Engineer: The target is an SH3 domain-containing protein from Ohtaekwangia sp.

Target sequence: MNALDKLFKRGRLDGRDYIKEYLGLKVLSIKSLKSTVYSSPNKQTAVHLNRDTIVVVIGETNKWVKVKYCEGEGWIRKSDLK

Starting nanobody sequence: QVQLVESGGGLVQAGGSLRLSCGASGTFYIFNRMGWYRQASGKQRELVASIIYSGRADYADSVKGRFTISRDNAKNTVYLQMNSLKPEDTAVYYCKARHLEGDGFRTYWGQGTQVTVSS

A model of the two together, with the target as the first chain:
């Protein structure tokens, strides 16, 4: 169970602030109504994240962001994030 | 492979200033924490300053008010501005970066840069 899983399973109301300030992580959310998760840039998976889903940024390129979310990790188009 | 490369070390007289830089190359990683540690000859490596992605910084008591850590997230670079240097600041300064990977965090270290403060 990773650190993000423990936070989400604890049901903390301020989990986003804990992730940002205690763990020091960059946090974004999904801007688009639905965003496809990619296993690598341009290789889509069956996973989609809904608007306002919180993600933790672990890597960034020009057009892609590598993120962790509650159920896993993958690449999201930068244009789908706020 | 991720490489942290320090620069800006050297010889300086007491009361002087130096600015250290550490860049991360070969990676798309976003580090949640970056920092500086130092090791004087014959001593254990100790924290000097650390900074999280949002910019909140922590300092060792021995350097508060004299050293300032900052980071440029777009360049994946961390800086240490060292003012009012003392001979006891003489050490090898190491860059450290932390990255969220798998079920935990992975630590990366630079190879160090020598800072020598003469009286």
């Amino acid at each position: 169970m990773n650190a993000l899983d423990k936070l989400f399973k604890r049901g903390r109301l301020d989990g986003r602030d804990y992730i940002k300030e205690y763990l020091g992580l960059k946090v974004l959310s999904i801007k688009s109504l639905k965003s496809t998760v990619y296993s690598s840039p341009n290789k889509q998976t069956a996973v989609h994240l809904n608007r306002d889903t919180i993600v933790v940024v672990i890597g960034e390129t020009n057009k892609w962001v590598k993120v962790k979310y509650c159920e896993g990790e993958g690449w999201i188009r930068k244009s789908d994030l706020k | 492979q991720v490489q942290l490369v320090e620069s800006g070390g050297g010889l300086v007289q007491a009361g002087g200033s130096l600015r250290l830089s550490c860049g991360a190359s070969g990676t798309f990683y976003i580090f949640n924490r970056m920092g500086w540690y130092r090791q004087a000859s014959g001593k254990q490596r100790e924290l000097v300053a650390s900074i999280i992605y949002s910019g909140r910084a922590d300092y060792a008591d021995s350097v508060k008010g004299r050293f300032t850590i900052s980071r440029d997230n777009a360049k994946n670079t961390v800086y240490l501005q060292m003012n009012s240097l003392k001979p006891e600041d003489t050490a090898v300064y190491y860059c450290k970066a932390r990255h969220l990977e798998g079920d935990g965090f992975r630590t990366y270290w630079g190879q160090g840069t020598q800072v020598t403060v003469s009286s």

Analyst: All structures and outcomes here come from computational predictions of the interface, not from measurements.

Engineer: Numbering each chain sequentially, the first trial is Ser54→Gly in the binder's CDR2, where the serine only grazes the target's Glu21. Does it help or hurt?

Analyst: It helps predicted binding, and this design becomes the parent. Gly54 has no lasting target contact, but CDR1 shifts: Tyr29 meets the target's Ile58, and Ile30 trades packing along target residues 57 to 59 for Lys26. Glycine may let CDR2 settle more comfortably, though the contacts don't establish that.

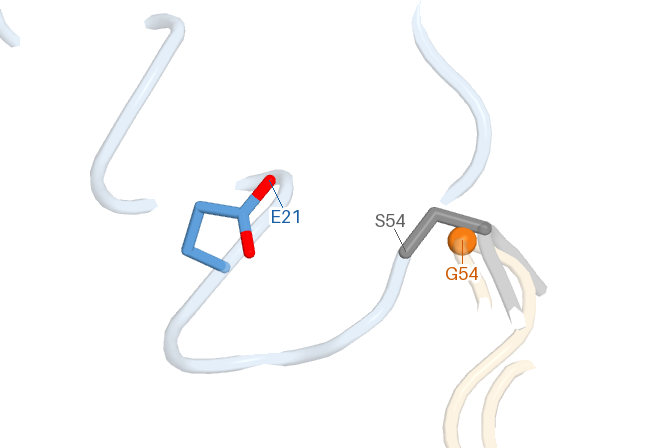
Ser54→Gly beside the target's Glu21, with the old side chain in gray, the new in orange and target residues in blue. Dashes in these pictures mark polar contacts in a single prediction; the text follows the consensus of the predictions, so the two can differ.

Engineer: The binder's Arg56, also in CDR2, hydrogen-bonds to the backbone of the target's Glu21. After Arg56→Phe, does the binder attach better?

Analyst: No, it is predicted to attach less well. Phe56 finds no stable partner. A phenyl ring cannot donate that hydrogen bond, and it lacks the positive charge that probably suits this acidic spot.

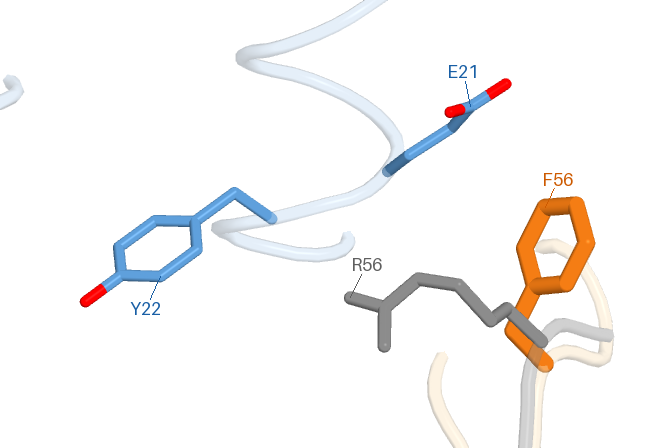
Arg56→Phe with the target's Glu21 and Tyr22.

Engineer: Phe28 in CDR1 lies against the target's Gly59, Glu60, Thr61, Lys66 and Trp75, with a backbone hydrogen bond to Glu60. What's the binding outcome of Phe28→Leu?

Analyst: A large predicted reduction. Leucine keeps the backbone bond and touches Thr61, but loses the rest. Glycine has no side chain, so Gly59 probably leaves room for a flat ring beside Lys66 and Trp75, which leucine fills poorly.

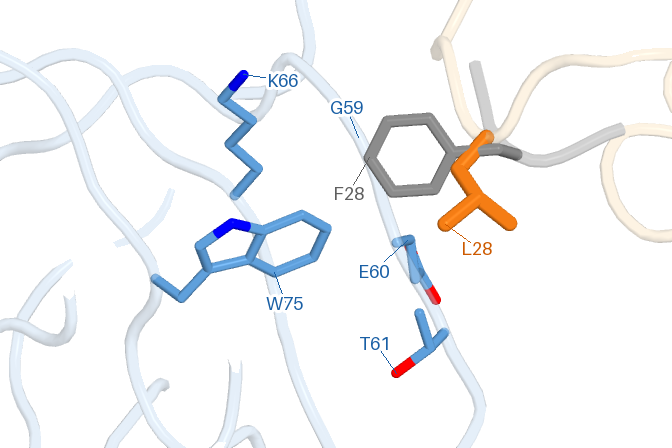
Phe28→Leu with the target's Gly59, Glu60, Thr61, Lys66 and Trp75.

Engineer: Next, Arg56→Asn comes with Leu100→Trp. Arg56 has its bond to Glu21, and Leu100 in CDR3 touches the target's Leu4, Ile58 and Lys68. Which way does affinity shift?

Analyst: Downward; predicted affinity drops sharply. Asn56 loses the bond, perhaps for lack of reach. Trp100 keeps Leu4 and Ile58 but exchanges Lys68 for the target's Asn2 and Ala3. The binder's Ile52 also leaves Glu21. Either substitution could be responsible, or both.

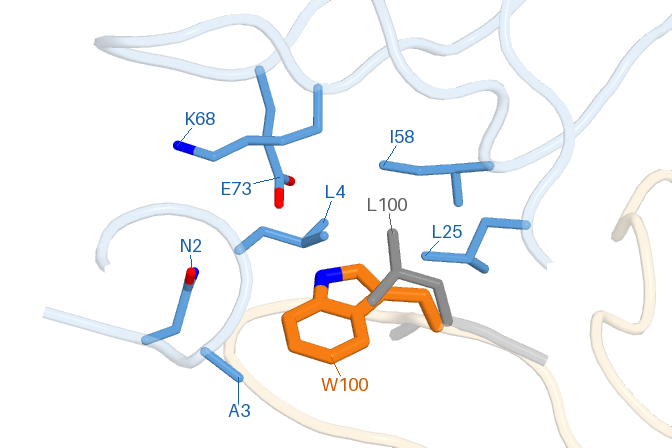
Leu100→Trp with target residues including Asn2, Ala3, Leu4, Ile58 and Lys68.

Engineer: Take Phe28→Asn with Asp103→Thr. Phe28 occupies the patch by Trp75, while Asp103 in CDR3 hydrogen-bonds to the target's Asn2 and forms a salt bridge with its Lys68. Would the pair make binding worse or better?

Analyst: Far worse, by prediction. The complex has no reliable modelled arrangement, so there are no new contacts to describe. Losing both a ring and a charge partner is a plausible cause, but their shares can't be separated.

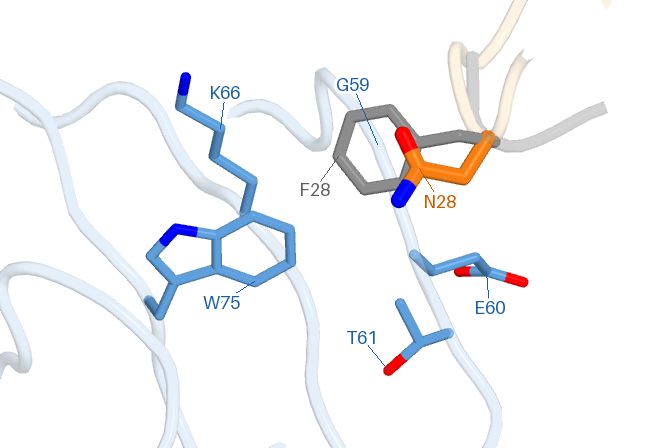
Phe28→Asn with the target's Gly59, Glu60, Thr61, Lys66 and Trp75.

Engineer: Phe28→Tyr adds a hydroxyl to the ring lying against the target's Gly59, Lys66 and Trp75. Does that help or hurt?

Analyst: Neither; predicted binding is about the same, and the parent stays. Tyrosine retains those contacts and the backbone bond, though it gives up packing with Glu60 and Thr61. This suggests the ring matters most and the hydroxyl is tolerated.

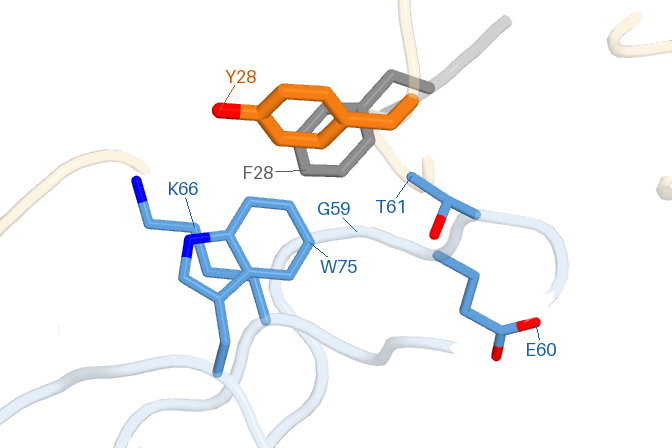
Phe28→Tyr with the target's Gly59, Glu60, Thr61, Lys66 and Trp75.

Engineer: Gly102 in CDR3 only brushes the target's Lys68 and Glu73. Does the binder attach better after Gly102→Leu?

Analyst: No, about as before in the prediction, so it isn't kept. Leucine reaches the target's Ile58, Lys66 and Glu73, and the binder's Glu101 gains a salt bridge to Lys66. However, Asp103 loses its bridge to Lys68, so gains and losses may cancel.

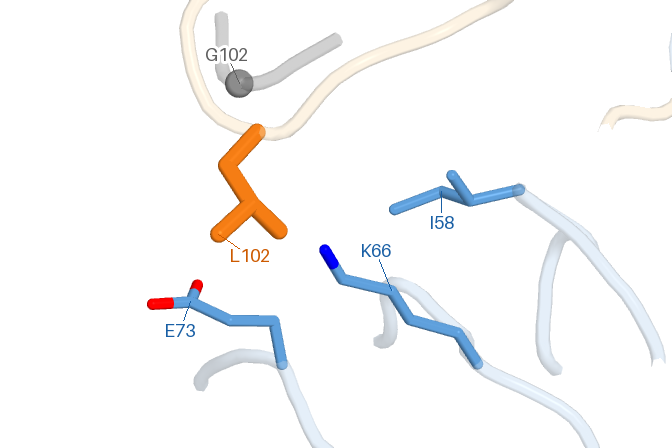
Gly102→Leu with the target's Ile58, Lys66 and Glu73.

Engineer: Tyr29 in CDR1 rests against the target's Ile58. What's the outcome of Tyr29→Phe?

Analyst: A reduction in predicted binding. Phe29 only skims Ile58 and Gly59, and the neighboring Ile30 moves from Lys26 toward those same residues. The hydroxyl may help position the loop, although no hydrogen bond from it to the target appears.

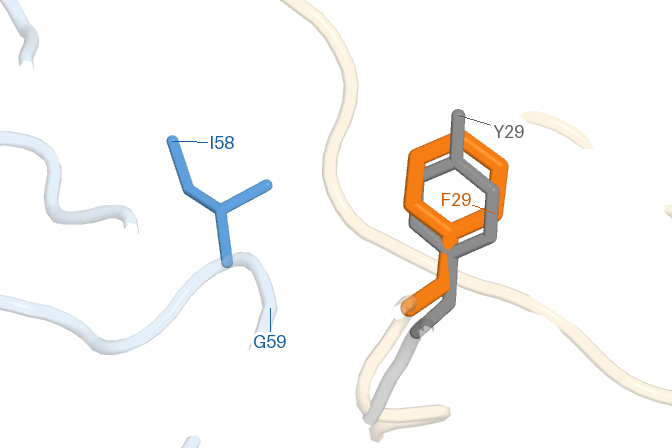
Tyr29→Phe with the target's Ile58 and Gly59.

Engineer: Arg98 in CDR3 makes only glancing contact with the target's Leu23. In which direction does Arg98→Asp shift affinity?

Analyst: Downward; affinity is expected to drop. Asp98 has no persistent contact, while the binder's Phe105 gains one with the target's Leu25. That doesn't explain the decline. Reversing the charge might unsettle CDR3, which already carries Glu101 and Asp103.

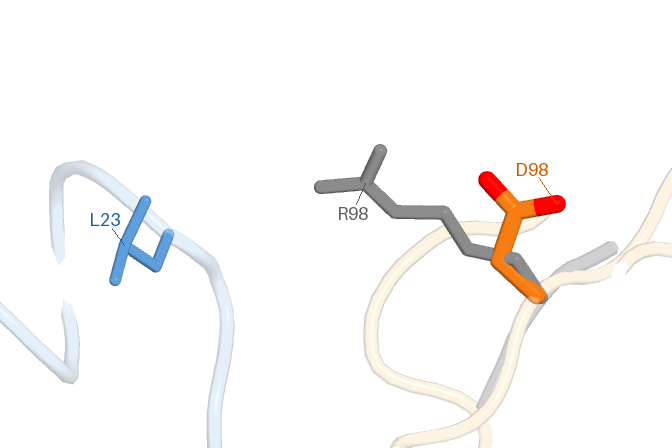
Arg98→Asp with the target's Leu23.

Engineer: Now Phe28→Asn is paired with Gly102→Glu. The ring covers the target's Gly59 and Trp75, and the glycine sits loosely near its Lys68 and Glu73. Worse or better?

Analyst: Much worse in the prediction, with no trustworthy placement of the binder. Both designs containing Asn28 behave this way, which casts suspicion on losing the ring, but neither isolates that substitution.

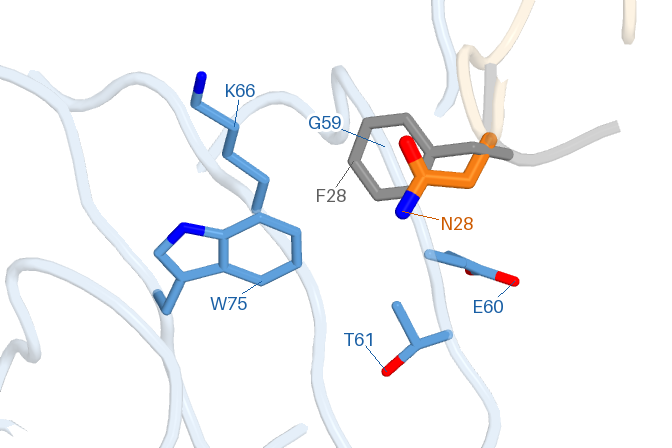
Phe28→Asn with the target's Gly59, Glu60, Thr61, Lys66 and Trp75.

Engineer: Consider Phe28→Trp with Asn32→Phe, both in CDR1. Phe28 fills its usual patch; Asn32 touches the target's Gly24 and Leu25 and hydrogen-bonds to its Leu23 backbone. Help or hurt?

Analyst: They hurt predicted binding badly. Trp28 keeps most of the old ring's contacts, and Phe32 stays against Gly24 and Leu25 without the hydrogen bond. Tyr29 also loses the target's Ile58. Extra bulk may displace the loop, but neither substitution can be singled out.

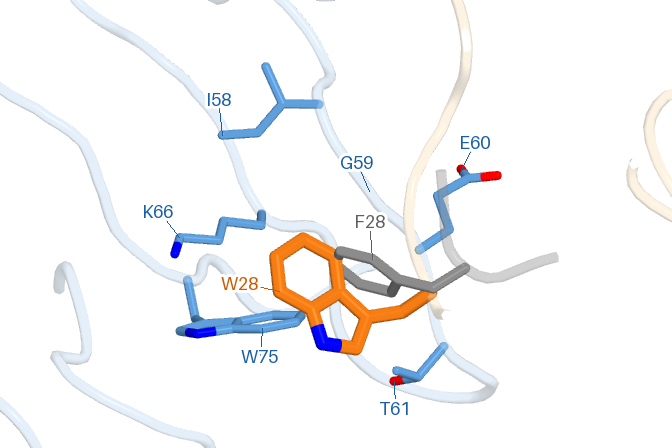
Phe28→Trp with the target's Ile58, Gly59, Glu60, Thr61, Lys66 and Trp75.

Engineer: Phe28→Asp puts a negative charge where the ring meets the target's Glu60, Lys66 and Trp75. Does the binder attach better?

Analyst: No, it is modelled to attach far less well. Only the backbone bond and a contact with Trp75 remain, and no salt bridge forms with Lys66. The site seems to need a broad nonpolar face, and a carboxylate is costly to strip of water.

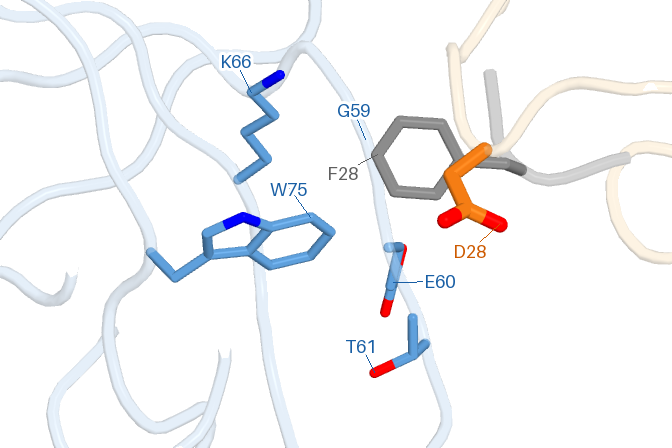
Phe28→Asp with the target's Gly59, Glu60, Thr61, Lys66 and Trp75.

Engineer: Ile52 in CDR2 sits against the target's Glu21 and Gly24, at the end of a helix. What's the outcome of Ile52→Thr?

Analyst: A steep predicted reduction. Threonine keeps Gly24 but loses Glu21, and the binder's Phe28 slips away from Glu60 and Thr61. The smaller, more polar side chain probably covers the helix end poorly, with effects that spread across the interface.

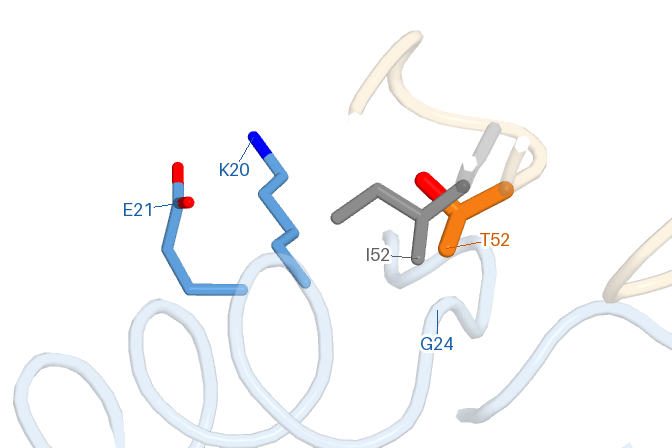
Ile52→Thr with the target's Lys20, Glu21 and Gly24.

Engineer: Then Ile30→Phe comes with Ile52→Gly. Ile30 touches the target's Lys26 and shares a backbone hydrogen bond with its Ile58; Ile52 covers Glu21 and Gly24. Which way does affinity go?

Analyst: Downward; predicted affinity falls steeply, and no dependable binding arrangement emerges. Given the threonine result, removing the side chain at 52 is a likely contributor. Phe30 might also crowd the target's strand, but its own effect is unknown.

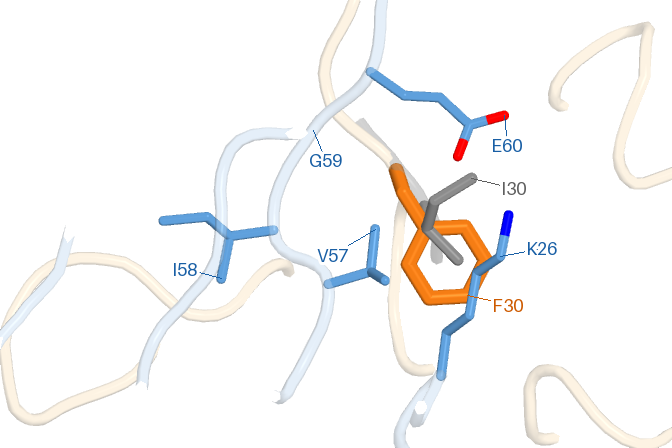
Ile30→Phe with the target's Lys26, Val57, Ile58, Gly59 and Glu60.

Engineer: What about Phe28→Val with Tyr53→Phe? Phe28 spans the target's Gly59, Lys66 and Trp75, and Tyr53 in CDR2 leans on its Lys26. Would binding be worse or better?

Analyst: Far worse, as computed. Val28 keeps the backbone bond, Thr61 and Trp75, but loses Gly59 and Lys66, while Phe53 still meets Lys26. The leucine result makes the missing ring the likelier cause, though the lost hydroxyl could contribute.

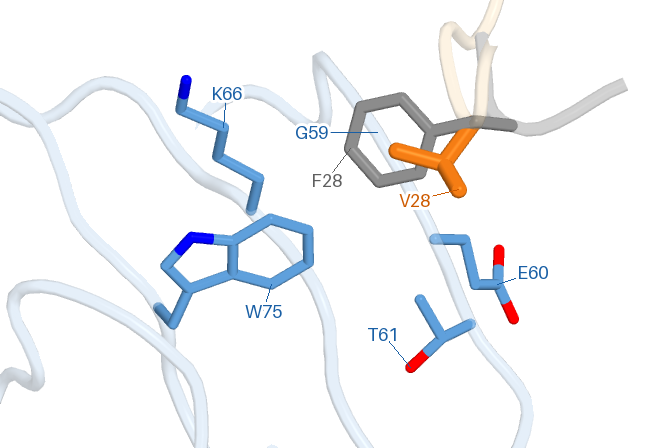
Phe28→Val with the target's Gly59, Glu60, Thr61, Lys66 and Trp75.

Engineer: Take Ile30→Val with Leu100→Ile. Ile30 touches the target's Lys26 and bonds to its Ile58 backbone, while Leu100 contacts Leu4, Ile58 and Lys68. Do they help or hurt?

Analyst: They help predicted binding, and both are kept. Val30 retains Lys26 and the backbone bond while adding packing against Val57 and Ile58. Ile100 touches only Ile58, and the binder's Asn32 loses its bond to Leu23. The shorter valine may sit more snugly along the strand, but the gain belongs to the pair.

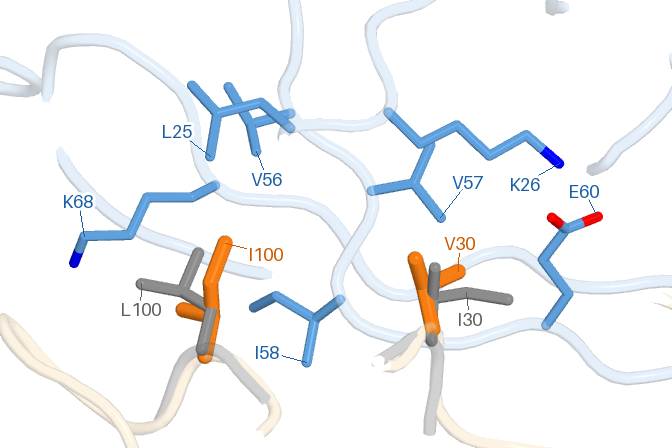
Leu100→Ile and Ile30→Val with target residues including Lys26, Val57, Ile58 and Lys68.

Engineer: Which design is best overall?

Analyst: The one carrying Ser54→Gly, Ile30→Val and Leu100→Ile. It is predicted to bind far better than the starting nanobody, with a confidently modelled interface.

Final sequence: QVQLVESGGGLVQAGGSLRLSCGASGTFYVFNRMGWYRQASGKQRELVASIIYGGRADYADSVKGRFTISRDNAKNTVYLQMNSLKPEDTAVYYCKARHIEGDGFRTYWGQGTQVTVSS

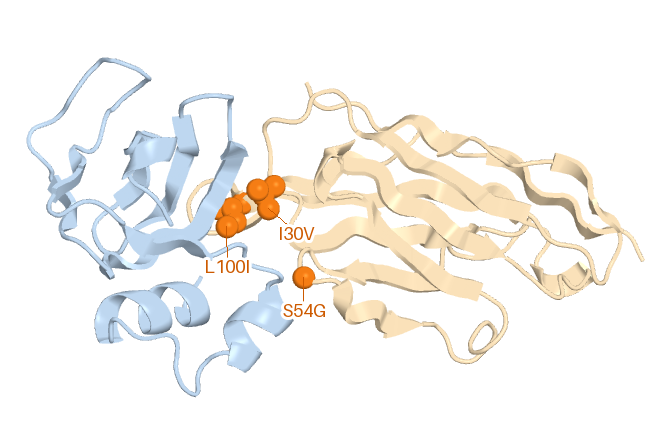
The whole final complex, with the target in pale blue, the binder in pale orange and side chains that differ from the start as orange spheres.

Engineer: So what does this target want from a binder?

Analyst: The predictions favor a CDR1 lying along the target's strand, with backbone hydrogen bonds from binder positions 28 and 30 to Glu60 and Ile58. Position 28 calls for phenylalanine or tyrosine over the target's Gly59, Lys66 and Trp75. Around the target's Ile58, they favor Tyr29 and the compact, branched pair Val30 and Ile100.

At the target's helix end, they favor hydrophobic Ile52, a long hydrogen-bond donor such as Arg56, and glycine at 54. The best model also has the binder's Asn32 and Arg33 bonding to the backbone of Gly24 and Tyr22, Tyr53 bonding to Lys26, and Asp103 pairing with Lys68, though no trial isolates those roles.

They argue against nonaromatic residues at 28, a smaller polar residue at 52, phenylalanine at 29 or 56, and aspartate at 98. Added bulk brings no predicted gain in any trial, so a close fit appears to matter more than size.